# Mutating a minibinder against an SHSP domain

A valine sits on a strand of the target, offering a binder both a backbone to pair with and a hydrophobic side chain to cover. It belongs to an SHSP domain-containing protein from Candidatus Magasanikbacteria. Every structure and binding effect described here comes from computation, not measurement.

Target sequence: MFTNNQSVFLSDNVPMEEGIELAAQLAPSGARHESEGQLSIDVAQTAEELIIVATMAGATPDKVELHLHNDVLTIRGERATPIPNGAEHFYEECYWGKFSRTIVLPTDVAPEFAKAEYRNGVLTVRLPKKQADNKIPIFVVEE

Starting binder, 64 residues: PDYVEEEFENPDPDGAPARYPVPSPGENNLIDVLLEPETRARVRVPRDAEDPDDVEVEREPLPQ

Folding the sequences together gives this model.
Amino acid sequence: MFTNNQSVFLSDNVPMEEGIELAAQLAPSGARHESEGQLSIDVAQTAEELIIVATMAGATPDKVELHLHNDVLTIRGERATPIPNGAEHFYEECYWGKFSRTIVLPTDVAPEFAKAEYRNGVLTVRLPKKQADNKIPIFVVEE
Amino acid sequence: PDYVEEEFENPDPDGAPARYPVPSPGENNLIDVLLEPETRARVRVPRDAEDPDDVEVEREPLPQ
Repeated sequence: MFTNNQSVFLSDNVPMEEGIELAAQLAPSGARHESEGQLSIDVAQTAEELIIVATMAGATPDKVELHLHNDVLTIRGERATPIPNGAEHFYEECYWGKFSRTIVLPTDVAPEFAKAEYRNGVLTVRLPKKQADNKIPIFVVEE
Repeated sequence: PDYVEEEFENPDPDGAPARYPVPSPGENNLIDVLLEPETRARVRVPRDAEDPDDVEVEREPLPQ
């Protein structure tokens, strides 16, 4: 059941019950982190491309994954705190651990021309949009 | 009982993509369905889905 379009911010929706049951299974068994954190992203576009930007300073570069399948884009990674394990925190506001974000793209893209850069802790993904393929070239052959 | 299906519409002609959260297979995260202005999407999630790749999406322009 999707929770879209109803007074679903009321707490009696069925999907919450399934999430609650799963969390209870994981929490008592000493699950390390409840789940992956949600990566914050900006999604923007121009006439020619979609642009996804994520700040993920501290992320392990070789663990950053991008996966695109049938217009579903998933970004995954992991970020480890530089604070030593013996330190006592006054507070923690940054997220450390595994993270992901998934979006359904708003338009068709050409993934073979996609580019991704990770620089200064910022991931930038540029996805060129597909051209409309409604033109069929006509070759005129001269005698 | 084999999938959940929902339809989303972005009727706003002002040209801003809208986002509609959908529960992700796997629990904690939501999938954002992004829609161009004056389009709609039909989203199918199999009840046994374990991965966002199992989500099926169809997009089409809104009428007129």

That valine is the target's Val104. The binder's third strand runs alongside it, making backbone hydrogen bonds to target Thr102 and Val104. Each design is compared with the baseline, meaning the best design so far.

## Asn29Thr + Asp32Trp + Val33Ile

What happens when that strand and the preceding loop change together? Binder Asn29 hydrogen-bonds to target Ser100, Asp32 forms a salt bridge with target Arg101 and pairs with the target backbone, and Val33 rests on target Val104.

The result is a poorer predicted binder, with no reliable placement on the target. Trading a salt bridge for a bulky ring may contribute, though the mutations cannot be judged separately.

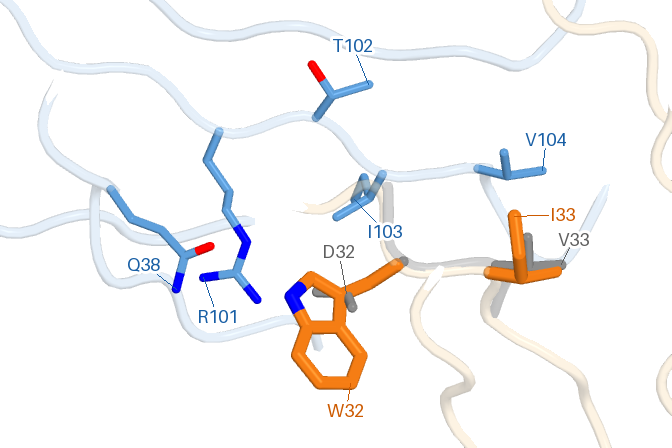
Asp32Trp and Val33Ile near target Arg101, Thr102 and Val104, with old side chains gray, new ones orange and target residues blue. Each close-up shows one of several predicted models, with close polar atoms joined by dashes; the discussion ignores those that don't recur across predictions.

## Glu27Lys

Does reversing a loop charge matter? Binder Glu27 has no consistent contact with the target.

This design is a better predicted binder and becomes the baseline. The binder shifts, and Lys27 lies against target Glu36 in a salt bridge. Placing a base by that acid plausibly outweighs the nearby positive charge of target Arg76.

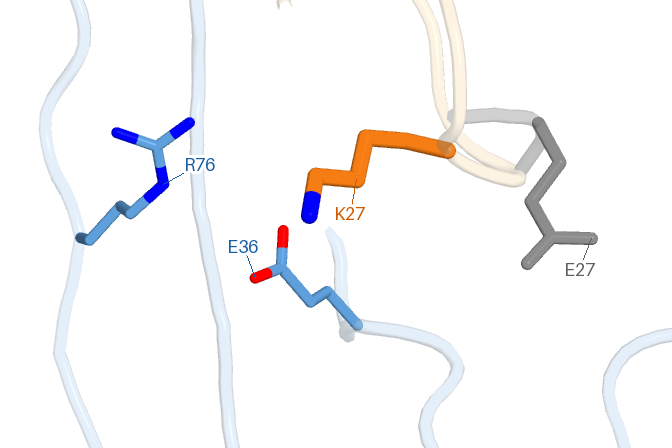
Glu27Lys with target Glu36 and Arg76, the old binder overlaid on the new pose.

## Arg47Lys

What about exchanging one positive side chain for another? Binder Arg47 sits in a loop, without a regular target partner.

Predicted binding is about the same, so the baseline stays. Lys47 finds no partner either, as might be expected of so conservative a swap, although binder Ile31 picks up contact with target Ile103.

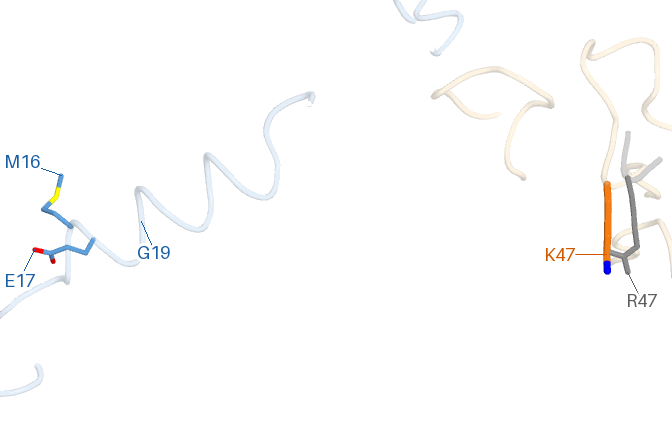
Arg47Lys with target Met16, Glu17 and Gly19.

## Leu30Pro

How does the loop before the third strand respond to proline? Binder Leu30 only grazes target Gln38 and Thr102.

The prediction hardly moves, and the mutation is set aside. Pro30 brushes the same residues, while binder Asn29 gains contact with target Gln38 and a hydrogen bond to the Gly37 backbone. The loop apparently tolerates proline's rigidity.

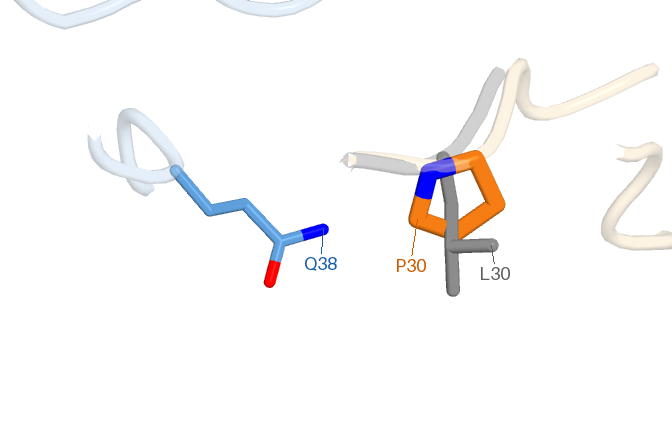
Leu30Pro beside target Gln38.

## Asp51Glu

Does the length of an acid matter? Binder Asp51, in a loop, forms a salt bridge with target Arg76.

This is an essentially equivalent predicted binder, so Asp51 stays. Glu51 makes the same bridge, suggesting that either length reaches. Binder Ile31 again gains contact with target Ile103, without evident benefit.

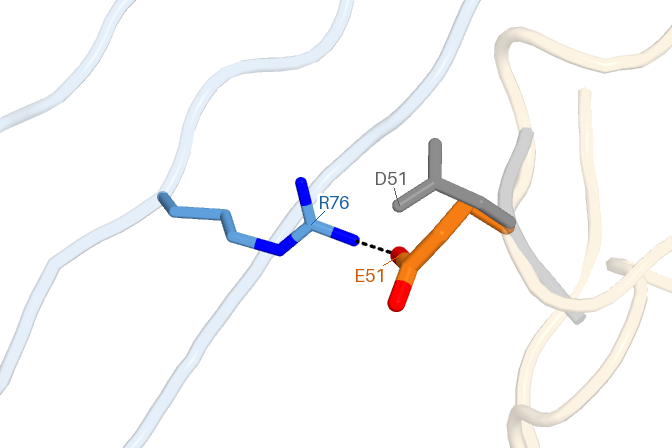
Asp51Glu with target Arg76, the old binder overlaid on the new pose.

## Asn29Lys

What does another lysine do in the loop carrying Lys27? It replaces binder Asn29, the hydrogen-bond partner of target Ser100.

It makes a poorer predicted binder. Lys29 still bonds to Ser100 and adds a salt bridge to target Glu36, so the contacts alone do not explain the loss. The binder also shifts, perhaps because the longer side chain fits awkwardly.

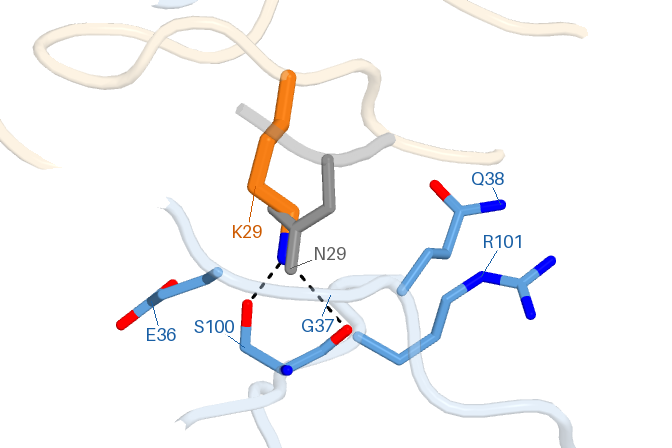
Asn29Lys among target Glu36, Gln38 and Ser100.

## Lys27Glu + Asn29Val + Arg59Tyr

What if several polar contacts change at once? Binder Lys27 pairs with target Glu36, and Asn29 with target Ser100. Arg59, on the binder's fifth strand, bridges target Asp71 and Asp108, bonds to the backbone of Leu105 and Pro106, and leans on Pro106 and Thr107.

A far poorer predicted binder results, with no dependable pose. Tyrosine cannot supply arginine's positive charge, making it a likely contributor, but the other mutations also remove useful chemistry.

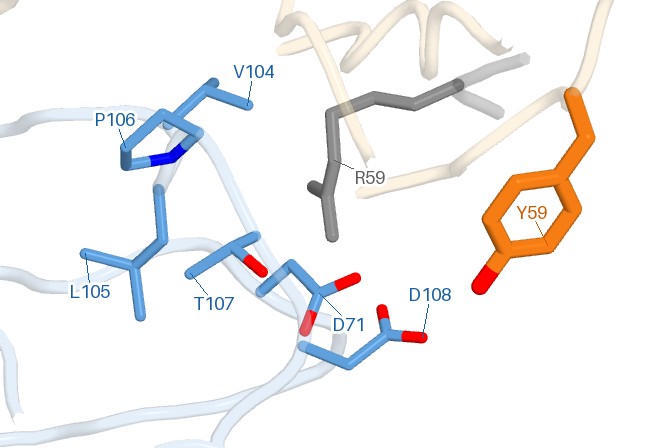
Arg59Tyr with target Asp71, Pro106 and Asp108, the variant overlaid on the earlier pose.

## Pro23Lys + Leu30Pro + Leu34Phe

How does an aromatic ring on the third strand fare alongside two loop mutations? Binder Leu34 nestles against target Val43, Ile103 and Pro106, its backbone bonded to Val104. Binder Pro23 has no lasting target contact, and Leu30 only a glancing one.

The combination is a better predicted binder, and all three mutations enter the baseline. Phe34 keeps leucine's partners, while Lys23 and Pro30 add no contacts. The pose shifts, and binder Lys27 is no longer close to target Arg76. The larger ring may cover the hydrophobic patch more fully, but this design does not isolate its effect.

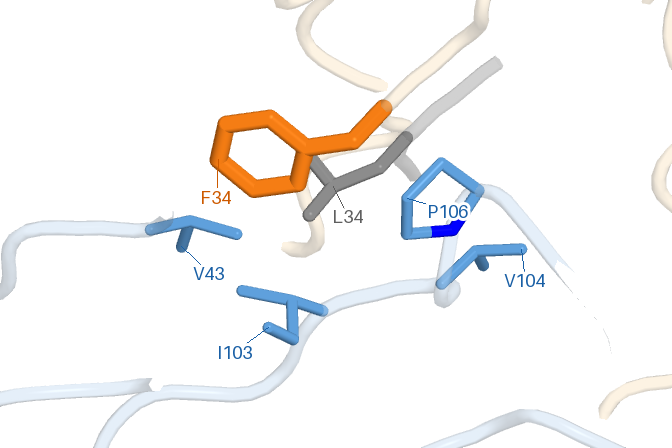
Leu34Phe with target Val43, Ile103, Val104 and Pro106.

## Asn29Gly

What happens with no side chain at binder position 29? Asn29 still hydrogen-bonds to target Ser100.

This single mutation gives a much poorer predicted binder, whose position on the target is uncertain. Glycine removes the amide and frees the backbone, so the loop probably loses both an attachment and some of its shape.

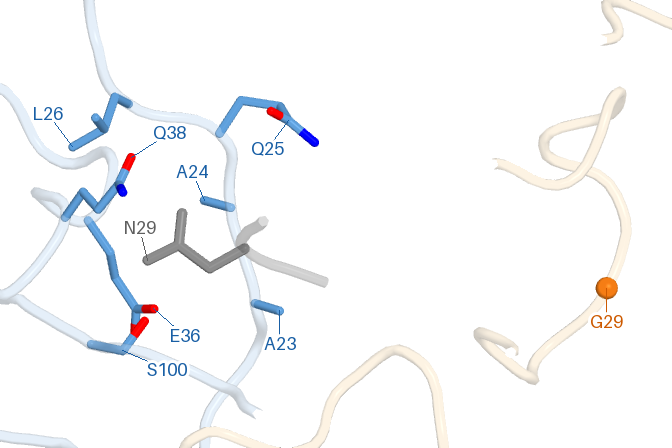
Asn29Gly with target Glu36, Gln38 and Ser100, the variant overlaid on the earlier pose.

## Pro25Leu

And a loop proline exchanged for leucine? Binder Pro25 makes no persistent contact with the target.

The design is a far poorer predicted binder. Leu25 has no target partner either, while binder Asn29 gains a bond to the target's Glu36 backbone and Arg59 settles against target Asp71. These contacts do not explain the drop. Proline may help by holding the loop in shape.

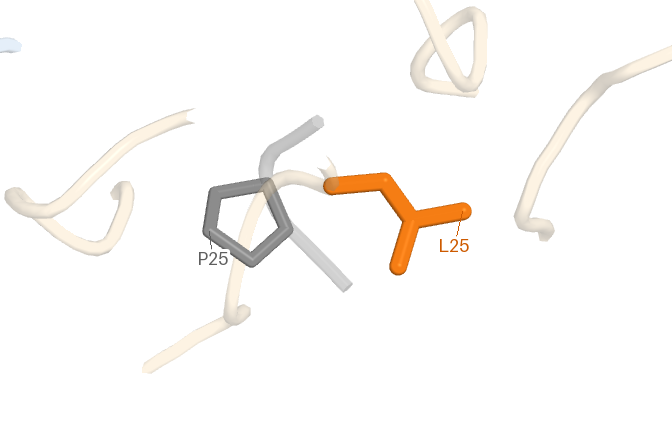
Pro25Leu, with the old binder overlaid on the new pose.

## Glu36Gln

What comes of neutralizing the binder's own Glu36? This loop residue, just past the third strand, hydrogen-bonds to target Gln45.

Out comes a better predicted binder, and Gln36 joins the baseline. It keeps the Gln45 bond and rests on target Pro106, while binder Pro30 now lies against target Gln38. A neutral amide is probably easier than a charged acid to tuck beside a hydrophobic patch.

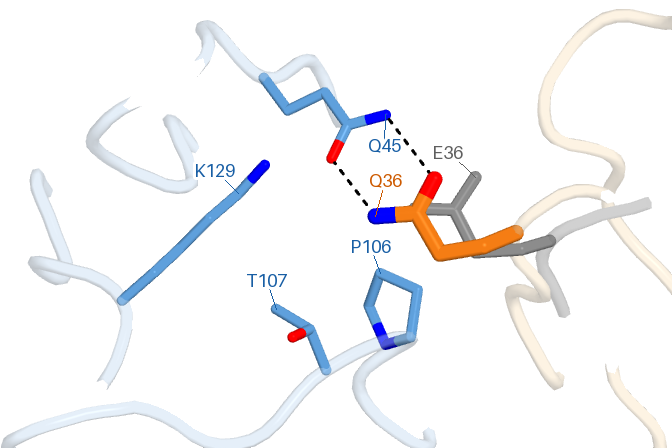
Glu36Gln with target Gln45, Pro106, Thr107 and Lys129.

## Phe34Lys + Asp51Asn + Arg59Asn

What follows from adding one charge and removing two? Binder Phe34 covers target Val43, Ile103 and Pro106, and Asp51 by now lacks a stable partner. Binder Arg59 engages target Asp71, Asp108 and the backbone from Leu105 to Thr107.

Predicted binding is much poorer, and no trustworthy pose emerges. Lysine is likely a poor match for the hydrophobic patch, and asparagine lacks arginine's reach and charge, though their shares of the loss are unknown.

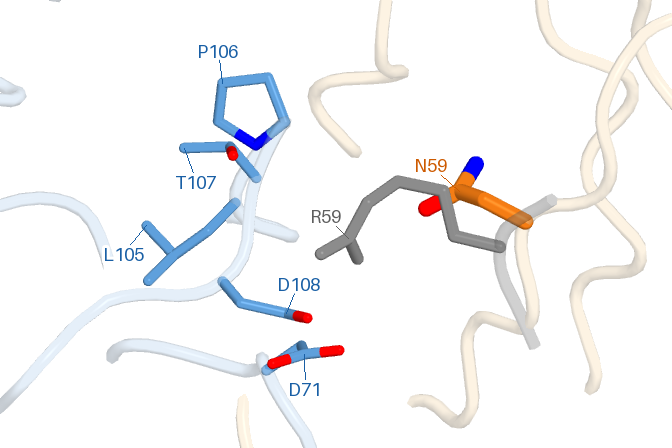
Arg59Asn with target Asp71, Thr107 and Asp108, the variant overlaid on the earlier pose.

## Asn29Gln

How does the same amide do on a longer side chain? Binder Asn29 now hydrogen-bonds to target Ser100 and the Gly37 backbone.

Glutamine yields a poorer predicted binder. It bonds to target Ser100, backbone included, and touches Gln38, but misses Gly37. Binder Asn28 gains a bond to the target's Glu36 backbone, while Pro30 and Pro52 lose their hold on target Gln38 and Thr102, respectively. As with lysine, extra length seems to disturb the fit.

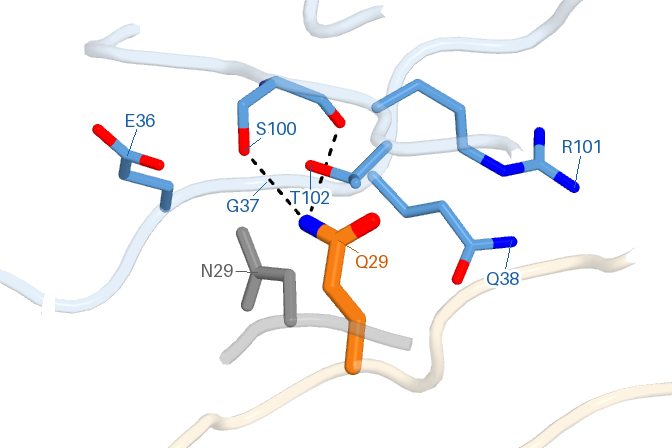
Asn29Gln among target Gly37, Gln38 and Ser100.

## Asp32Ile + Val33Phe + Val55Ile

What does more hydrophobic bulk do? Binder Asp32 bridges to target Arg101 amid the backbone pairing, Val33 meets target Val104, and loop residue Val55 touches target Val72.

This is a far poorer predicted binder that cannot be placed with confidence. The missing negative charge or crowding between the strands could be responsible, but no single mutation can be blamed.

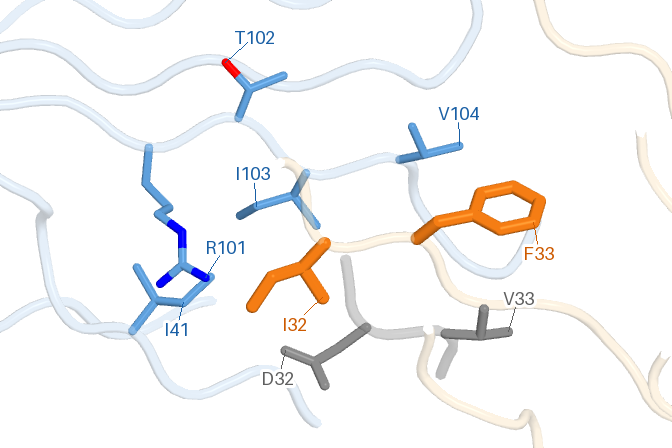
Asp32Ile and Val33Phe with target Arg101, Thr102, Ile103 and Val104.

## Asn28Met + Ile31Ala + Asp53Gly

How do the loops respond to a methionine and two smaller residues? Binder Asn28 has no regular partner, Ile31 lies on target Thr102, and Asp53 sits against target His67 and His69, hydrogen-bonding to the former.

Together they make a much poorer predicted binder. Met28 stays unengaged and Ala31 still meets Thr102, but Gly53 merely skims His69, and binder Pro30 loses target Gln38. The lost histidine contacts are one plausible cause.

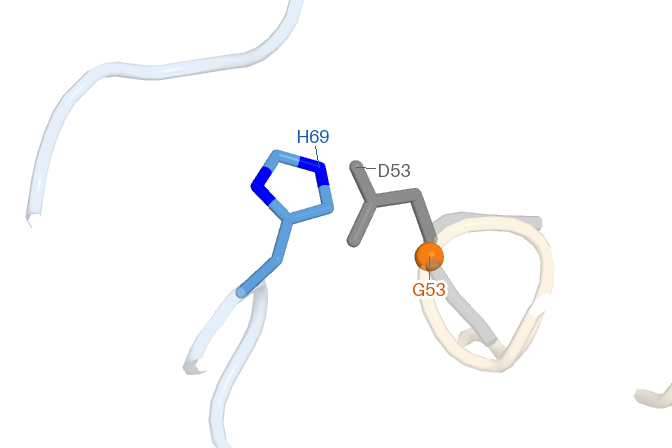
Asp53Gly with target His69, the old binder overlaid on the new pose.

## Pro21Ile + Phe34Leu + Gln36Pro

What if leucine returns while one proline leaves and another arrives? Binder Pro21, on the second strand, has no sustained target contact. Phe34 covers the hydrophobic patch, and Gln36 meets target Gln45 and Pro106.

The design is a far poorer predicted binder. Ile21 finds no partner and Leu34 keeps the ring's contacts, while Pro36 touches Pro106 but loses the Gln45 bond. Binder Asp32 gains contact with target Ile103, and Arg59 loses its packing against target Pro106 and its bond to the Thr107 backbone. Since earlier baselines accommodate leucine, the proline changes may well contribute.

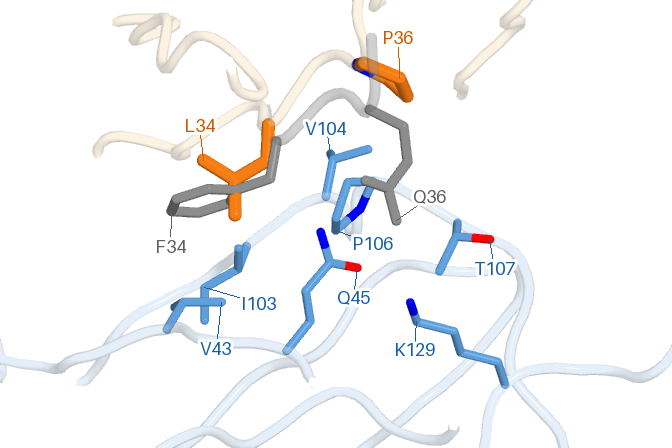
Phe34Leu and Gln36Pro with target Val43, Gln45, Ile103 and Pro106.

## What this target wants

The best design carries Pro23Lys + Glu27Lys + Leu30Pro + Leu34Phe + Glu36Gln. It is a far better predicted binder than the start, with a confidently modelled interface.

Its sequence: PDYVEEEFENPDPDGAPARYPVKSPGKNNPIDVFLQPETRARVRVPRDAEDPDDVEVEREPLPQ

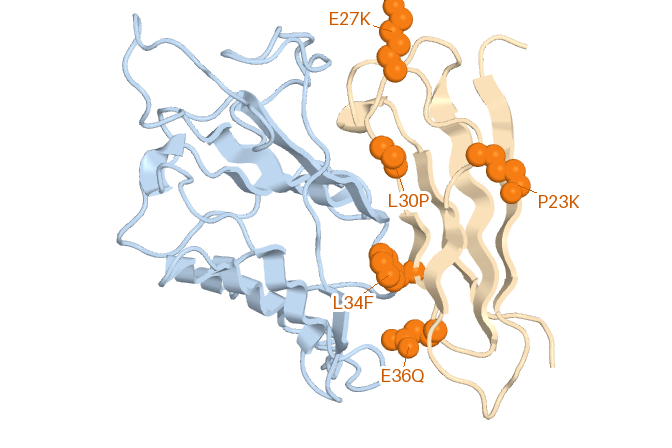
The whole complex, with the target pale blue, the binder pale orange and side chains that differ from the start as orange spheres.

The predictions favor a binder strand, positions 32 to 34, paired with the backbone of target Thr102 and Val104. They favor an acid at 32 facing target Arg101, a compact hydrophobic residue at 33, and a large one at 34 over target Val43, Ile103 and Pro106. Around that core, binder Arg59 suits target Asp71 and Asp108, and binder Asp53 suits target His67 and His69. These preferences are inferred from contacts and combined mutations.

Single mutations give firmer evidence. Predicted binding favors lysine over glutamate at binder position 27, although its salt bridge is not among the best design's contacts, and neutral glutamine at 36 beside target Gln45. At 29, asparagine's short amide does better by target Ser100 than lysine, glutamine or glycine.

The predictions argue against putting charge on the hydrophobic patch, stripping it from binder positions 32, 53 or 59, and replacing binder Pro25, which appears to matter even without a target partner.